# Fitting a helical minibinder to TsaE

This site on TsaE, a tRNA threonylcarbamoyladenosine biosynthesis protein from Legionellales, posed a problem of mixed chemistry. Its strands offered leucine, valine and tyrosine side chains, while glutamates, a lysine and an arginine lay close by. A binder had to cover the nonpolar surface without paying too much for taking water away from those charges.

Target sequence: MTVQSYYLADENDTMALAFRLASCLTFPLTLTLSGEIGAGKTSFMRSLLRALGVTGAIKSPTFSLVESYQCQDLSIHHFDLYRIHDEAELDYIGFREFFTGRSFCCIEWPERAPHSLVHVDIHGLLAMKGDGRLMSLYASTVAGEAILTCLADQQ

Starting minibinder, 87 residues: SKLEGYRISLEQNVKVLEAFVEILRQLKENGASKEDIEDQAILIREQIKVVVEILEYAEKDLDNPELIEKFKKIIKEQKEKLEELLQ

Predicted starting complex, target first:
């Protein structure tokens, strides 16, 4: 298993990593991001959505569970599972249907759905380090591995 | 099934934890900087929190003490390896 780690000194570094990753993405894809509150998961996801061409307001999905966007033929679904008390809540919103077609599902707090998320391509872990952050990325599918190889080659 | 979902999630995240600890071992063996070692330790501690949270959900949601104890033992072993590597 290949793990890539990146130090992000500020929000500009966070945005730069998100834009580099976006340029390597292929679809369909599922990406998760773990890390404690305040680690910058939503900021990274927002930058990633911008890099993929999402315009206008990007709403935090913390209370709505999911915010969806359409970029040409790509469906983008940004989940935040922090407030879930029971995974059955995912059935109410038709969770599995979001992973069909040409889609990008990006999921904050995947730990809150441990038996509903059985197929993930790229896993991210975001940790605080002083005023900066550490981002760790690893893949669990062939598609995810190719994306992370692309990301590493850009440096 | 619910059990199989928890098992897959725990196994995958434990593999990541084990890989993170192995990376630290290699950094130490190769004479990496104190900052690189400290950075890897930060990532290991954060991954431990991820695994612990999944295990806590599994404990509340399943009646399977063998699964819970298996992964508690693995977490304890990795914590001990981390402490030894940071000496």
């Amino acid at each position: 298993m290949t793990v890539q780690s990146y130090y992000l000194a500020d929000e500009n570094d966070t945005m730069a990593l998100a834009f580099r990753l976006a340029s390597c993405l292929t679809f369909p894809l599922t990406l998760t991001l773990s890390g404690e509150i305040g680690a910058g998961k939503t900021s990274f996801m927002r930058s990633l959505l911008r890099a993929l061409g999402v315009t206008g307001a990007i709403k935090s999905p913390t209370f709505s569970l999911v915010e969806s966007y359409q970029c040409q033929d790509l469906s983008i679904h940004h989940f935040d599972l922090y407030r879930i008390h029971d995974e059955a809540e995912l059935d109410y919103i038709g969770f599995r249907e979001f992973f069909t077609g040409r889609s990008f599902c990006c999921i904050e707090w995947p730990e809150r759905a441990p038996h509903s998320l059985v197929h993930v391509d790229i896993h991210g872990l975001l940790a605080m380090k002083g005023d900066g952050r550490l981002m760790s990325l690893y893949a669990s599918t062939v598609a995810g591995e190719a994306i992370l190889t692309c990301l590493a080659d850009q440096q | 099934s619910k059990l199989e979902g928890y098992r897959i999630s725990l196994e995958q995240n434990v593999k990541v934890l084990e890989a993170f600890v192995e990376i630290l071992r290699q950094l130490k063996e190769n004479g990496a900087s104190k900052e690189d070692i400290e950075d890897q330790a930060i990532l290991i501690r954060e991954q431990i929190k991820v695994v612990v949270e999944i295990l806590e959900y599994a404990e509340k949601d399943l009646d399977n003490p063998e699964l819970i104890e298996k992964f508690k033992k693995i977490i304890k072993e990795q914590k001990e390896k981390l402490e030894e590597l940071l000496q």

Every structure and every effect on binding described here came from computation rather than experiment.

In the starting model, the binder's first helix ran from target P114 and H115 across to target V3, L125 and Y138. Its second helix stretched from target K129 and L134 to target E111 and R112. Each variant was built on the current lead, meaning the best design so far, and compared with it.

## The middle of the interface and the third helix

The first mutation, V50->I, enlarged a second-helix valine that rested against target E111. Applied to the starting design, it was predicted to disfavor binding. The isoleucine kept that contact and also reached target S34, so the extra methyl group may have crowded the site.

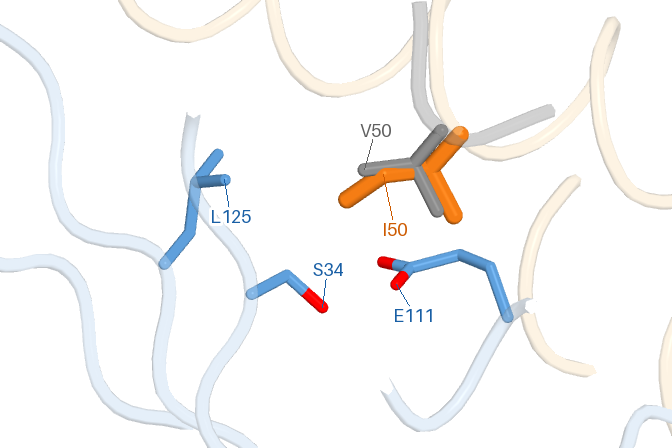
V50->I beside target S34, E111 and L125, with the old side chain gray, the new one orange and target residues blue. Throughout, dashed lines are the polar contacts of just the one model drawn; only those that persist from model to model count as bonds in the text.

The next variant combined G5->Y and I23->Y in the first helix with V50->R. Binder G5 had grazed target P114, H115 and V118, while I23 lay against target V3 and V50 against target E111. Predicted binding weakened sharply, and the variant was dropped. The complex could not be modelled with confidence. Added bulk was a plausible cause, but no single mutation could be blamed.

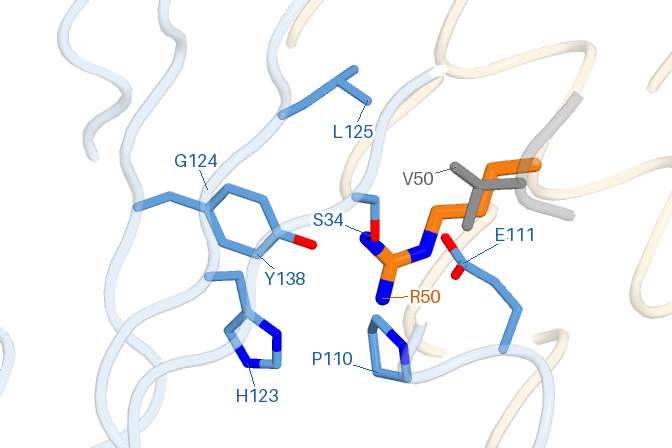
V50->R with target S34, P110, E111, H123, L125 and Y138.

K81->V replaced a third-helix lysine that had no lasting contact with the target. The computed strength of binding stayed about the same, and the lysine was retained. The valine also made no lasting contact, which probably explained the indifference.

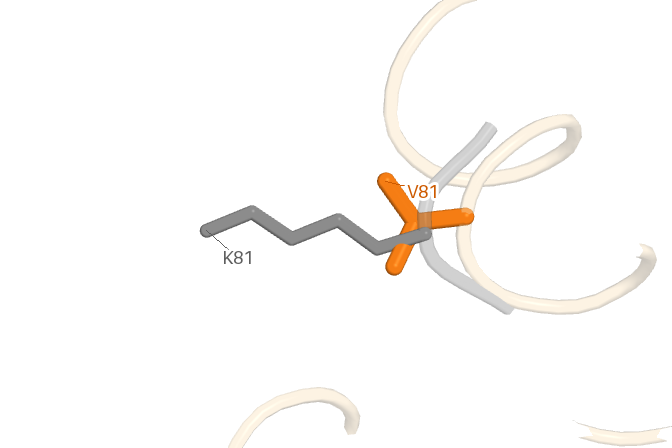
K81->V, with no target residue near enough to be drawn.

## Along the second helix, between target K129 and R112

I42->W put the largest aromatic side chain where an isoleucine had nestled against target K129 and L134. The mutation was predicted to disfavor binding strongly and was discarded. No reliable placement of the binder emerged, perhaps because the rigid indole could not fit the isoleucine's space.

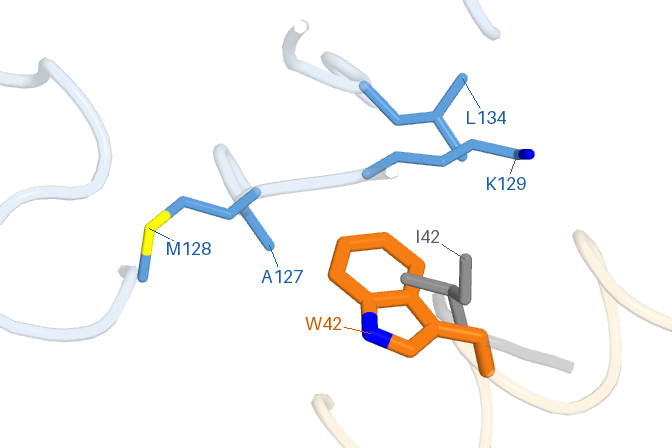
I42->W near target A127, M128, K129 and L134.

E53->I, Y57->K and K73->E came together. Binder E53 had formed a salt bridge with target R112 while pressing against the like-charged target E111. Binder Y57 lay on target R112, and K73, in the third helix, had no stable partner on the target. Predicted binding improved, and this variant became the current lead.

Binder I53 kept the contact with target E111, K57 lay along target R112 and P114, and E73 stayed out of the interface. Binder V50 eased away from target E111. Relief of acid-to-acid repulsion may have outweighed the lost salt bridge, although none of these mutations was tested alone.

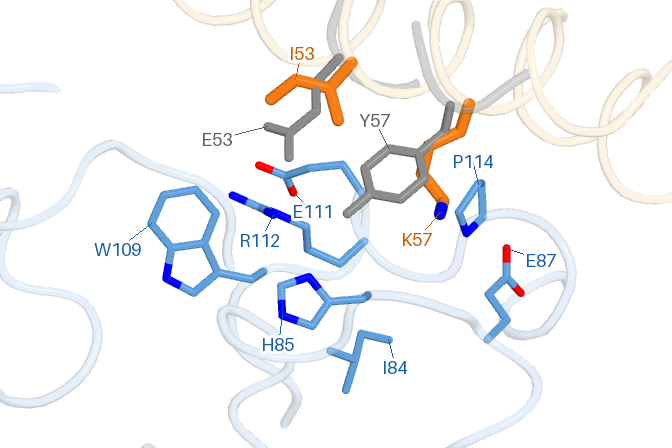
Y57->K and E53->I with target E87, W109, E111, R112 and P114.

E35->P removed a glutamate, early in the second helix, that was salt-bridged to target K129. Modelled binding persisted at about the same strength, and the current lead kept E35. The proline only brushed the lysine. The bridge seemed dispensable here, perhaps because binder D39 also paired with that lysine, and proline is often tolerated near the start of a helix.

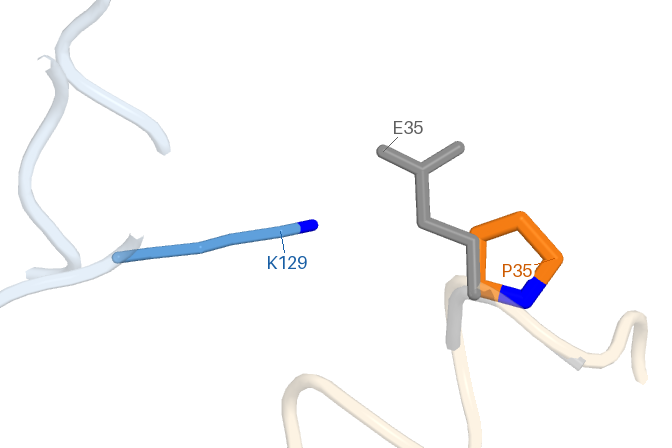
E35->P beside target K129.

E35->Q and D39->E then altered both salt-bridge partners of target K129, while I53->E restored the acid against target E111. Together they were predicted to disfavor binding strongly, and none was kept. Binder Q35 hardly reached the lysine, though E39 maintained its bridge. Binder E53 regained both the bridge to target R112 and the like-charge approach to target E111. That repulsion was a reasonable suspect, but the other mutations could also have contributed.

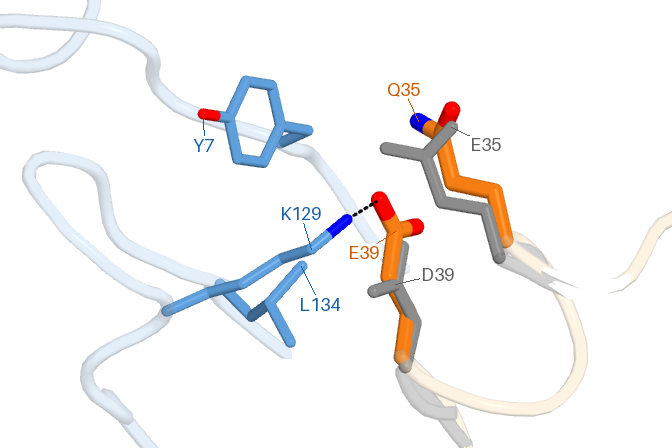
D39->E and E35->Q with target Y7, K129 and L134.

E46->F replaced a glutamate that lay on target L125 and A127 and against another acid, target E36. Computed binding weakened relative to the current lead, so the glutamate stayed. The ring met target S34, G35 and L125. Elsewhere the first helix gained contacts, while binder L43 lost target L134 and binder I54 lost target E111, suggesting that the binder had shifted at the second helix's expense.

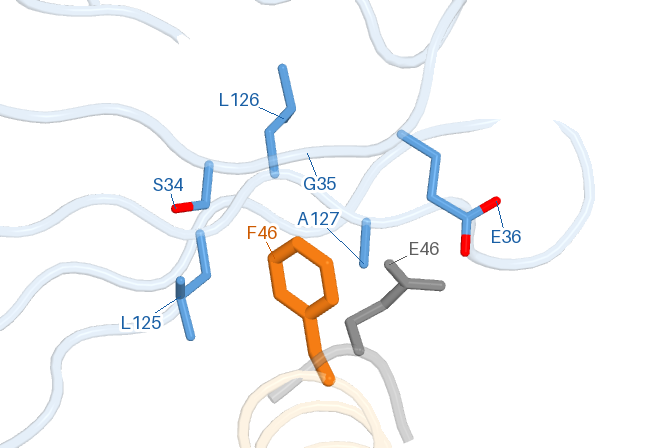
E46->F among target S34, G35, E36, L125 and A127.

V50->Y changed a valine that by now only skimmed target S34, E111 and L125. The predicted strength of binding shrank greatly, and the variant was set aside. The tyrosine pressed against target S34, P110 and E111, but binder I54 lost its hold on E111. As with isoleucine at position 50, a larger side chain probably wedged into a space better suited to valine.

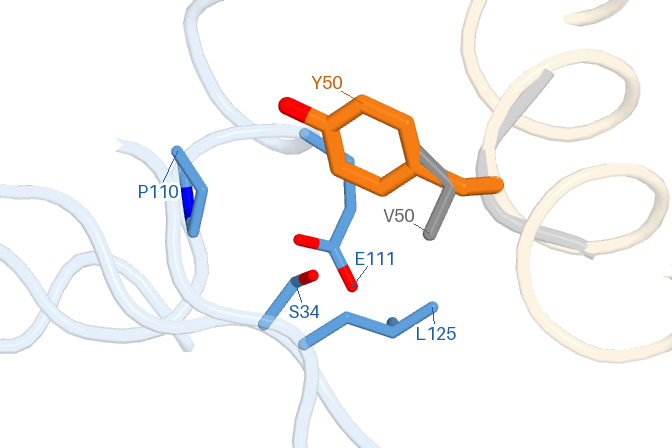
V50->Y with target S34, P110, E111 and L125.

D39->S shortened an aspartate that touched target L134 and both contacted and salt-bridged target K129. Applied to the current lead, it favored binding in the model and was carried forward. The serine hydrogen-bonded to target K129 and still touched L134, while the backbone of binder E35 gained a hydrogen bond to the same lysine. A small neutral group may have let the helix settle there at a lower cost in desolvation.

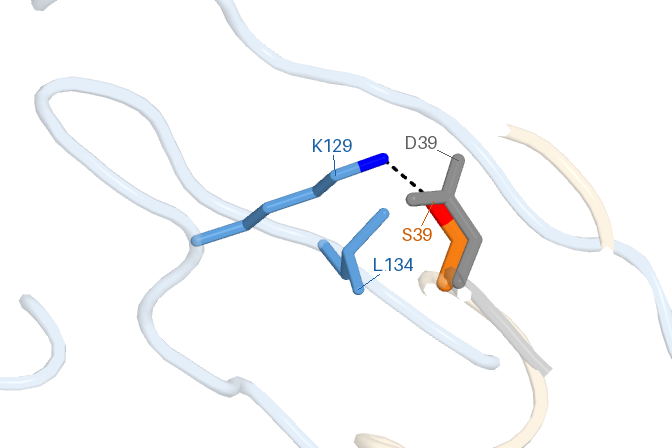
D39->S beside target K129 and L134.

## Around target P114 and across the strands

G5->I and K15->L in the first helix were combined with Q47->V in the second. The old residues had made only glancing contacts: G5 with target P114 and H115, K15 with target M1, and Q47 with target L125. Predicted binding was much weaker, and the current lead stood.

Binder I5 now leaned on target H115, L15 had no persistent contact, and V47 still only grazed target L125. Despite gains at binder F20 and K57, binder Y6 lost target H115 and S9 lost target P114. The new isoleucine may have displaced its neighbours, though its effect was not isolated.

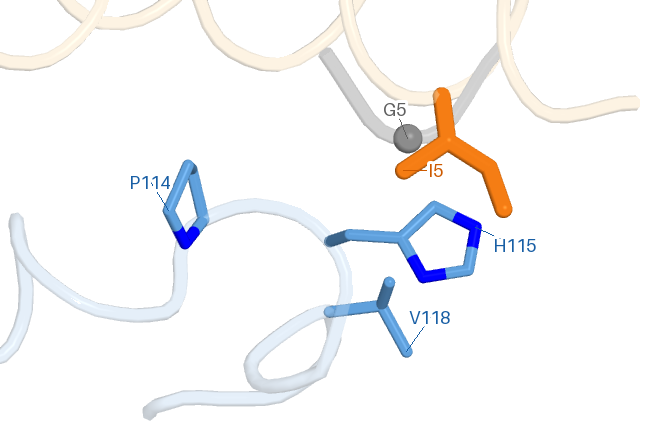
G5->I near target P114, H115 and V118.

S9->N lengthened a first-helix serine that sat against target P114. The expected strength of binding held about level, and the serine stayed. The asparagine kept the contact and added a hydrogen bond to the proline's backbone, which perhaps merely replaced a bond to water.

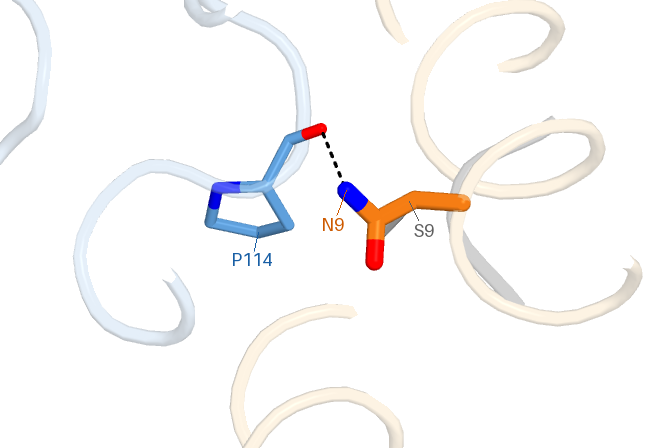
S9->N beside target P114.

Q47->I replaced the glutamine at the fringe of target L125. It was essentially binding-neutral in the prediction and was not adopted. Binder F20 gained contact with target Y138, but the isoleucine itself only skimmed target L125 and Y138, probably burying too little surface to matter.

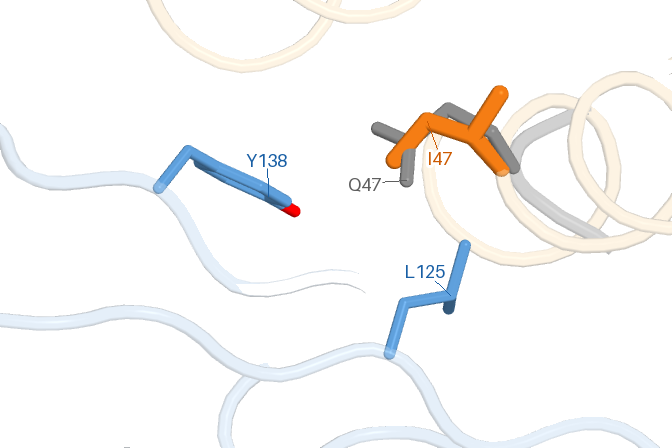
Q47->I with target L125 and Y138.

E46->I changed the glutamate lying over target L125 and A127, near target E36. Modelled binding weakened greatly, and E46 was retained. The isoleucine touched target E36 and L125 but no longer A127. Both nonpolar replacements had thus fared worse despite removing a like-charge pairing, which suggested that this partly polar spot preferred a flexible, hydrated side chain.

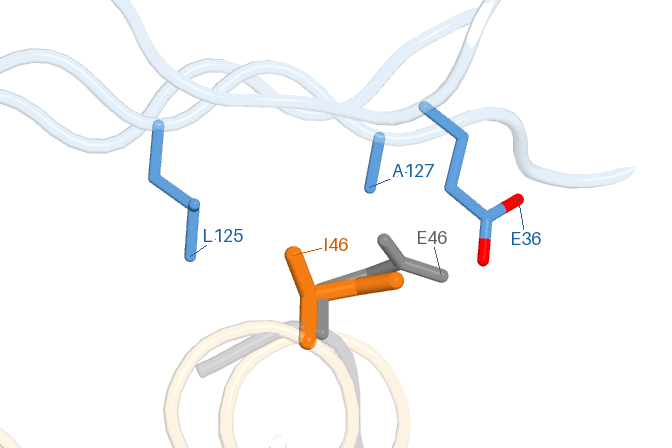
E46->I with target E36, L125 and A127.

V16->I added a methyl group to a first-helix valine that contacted target M1 and Y138. The predicted strength of binding grew, and the variant became the current lead. The isoleucine lay against target H123 and Y138, while binder F20 exchanged target V3 for S136. The longer side chain probably fitted the strand surface more closely.

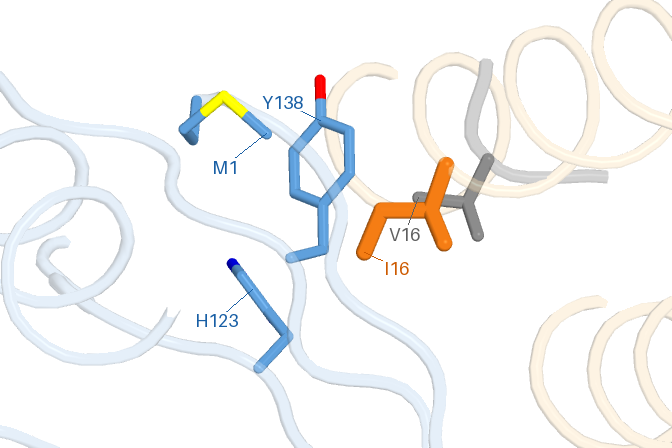
V16->I near target M1, H123 and Y138.

S9->N was tried on this new background, where the serine still rested on target P114. It was again predicted to be about neutral for binding and was left out. The hydrogen bond to the backbone of target P114 reappeared, apparently with as little net benefit as before.

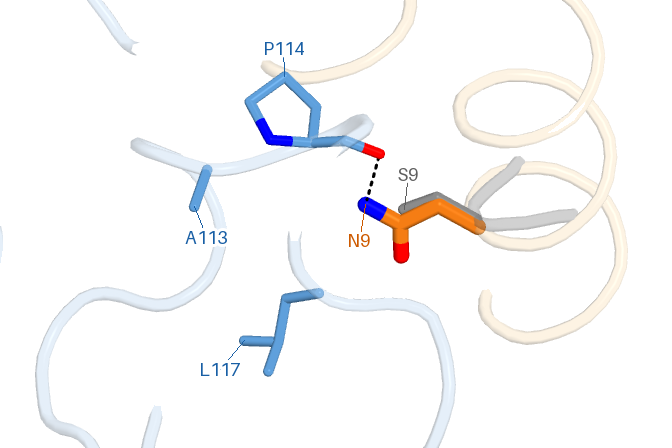
S9->N with target A113, P114 and L117.

F20->N, S39->W and I42->F changed residues facing the strands. Binder F20 had covered target L125 and S136, S39 had bonded to target K129 and touched L134, and I42 had lain against that same pair. Computed binding fell far below that of the current lead, and the variant was rejected. No dependable bound arrangement was found. Losing a nonpolar contact while crowding target K129 could have explained this, but the effects could not be separated.

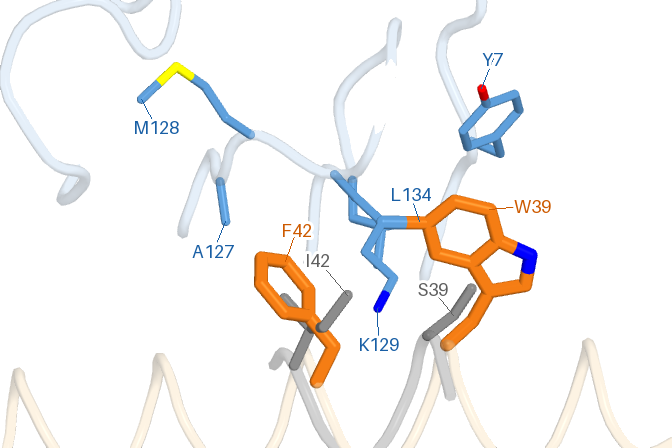
I42->F and S39->W with target Y7, A127, M128, K129 and L134.

## The interface as a whole

The best design carried V16->I, D39->S, E53->I, Y57->K and K73->E. It was predicted to bind far better than the starting design, and its interface was modelled with confidence.

Final sequence: SKLEGYRISLEQNVKILEAFVEILRQLKENGASKEDIESQAILIREQIKVVVIILEKAEKDLDNPELIEKFKEIIKEQKEKLEELLQ

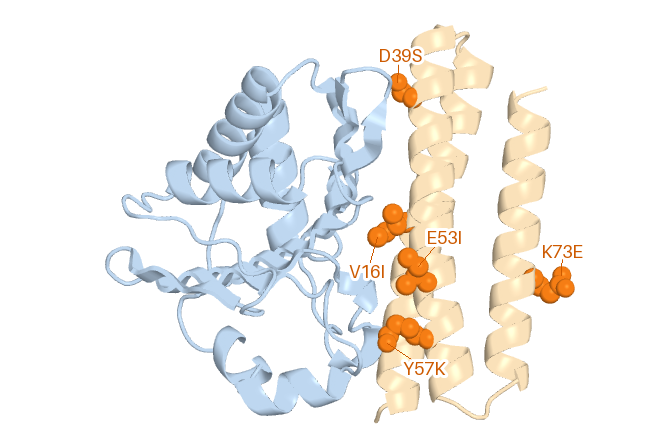
The final complex, with the target pale blue, the binder pale orange and side chains that differ from the start as orange spheres.

The predictions favored a nonpolar core on the target's strands, made of binder I16, F20, I23, I42 and L43, with isoleucine preferred to valine against target H123 and Y138. Binder Y6 and S9 held the region around target P114, and binder K49 paired with target E36. Beside target K129, a small hydrogen-bonding serine at binder position 39 was preferred to aspartate. Near target E111 and R112, the favored combination had a nonpolar residue at binder position 53 and lysine at 57, though these gained their advantage only as part of a group.

The predictions argued against enlarging binder V50, putting tryptophan at position 42, or making E46 nonpolar. An extra hydrogen bond at position 9 or a nonpolar side chain at 47 brought no clear gain. In these models, TsaE favored modestly sized side chains that complemented the local chemistry and left both contacting helices seated.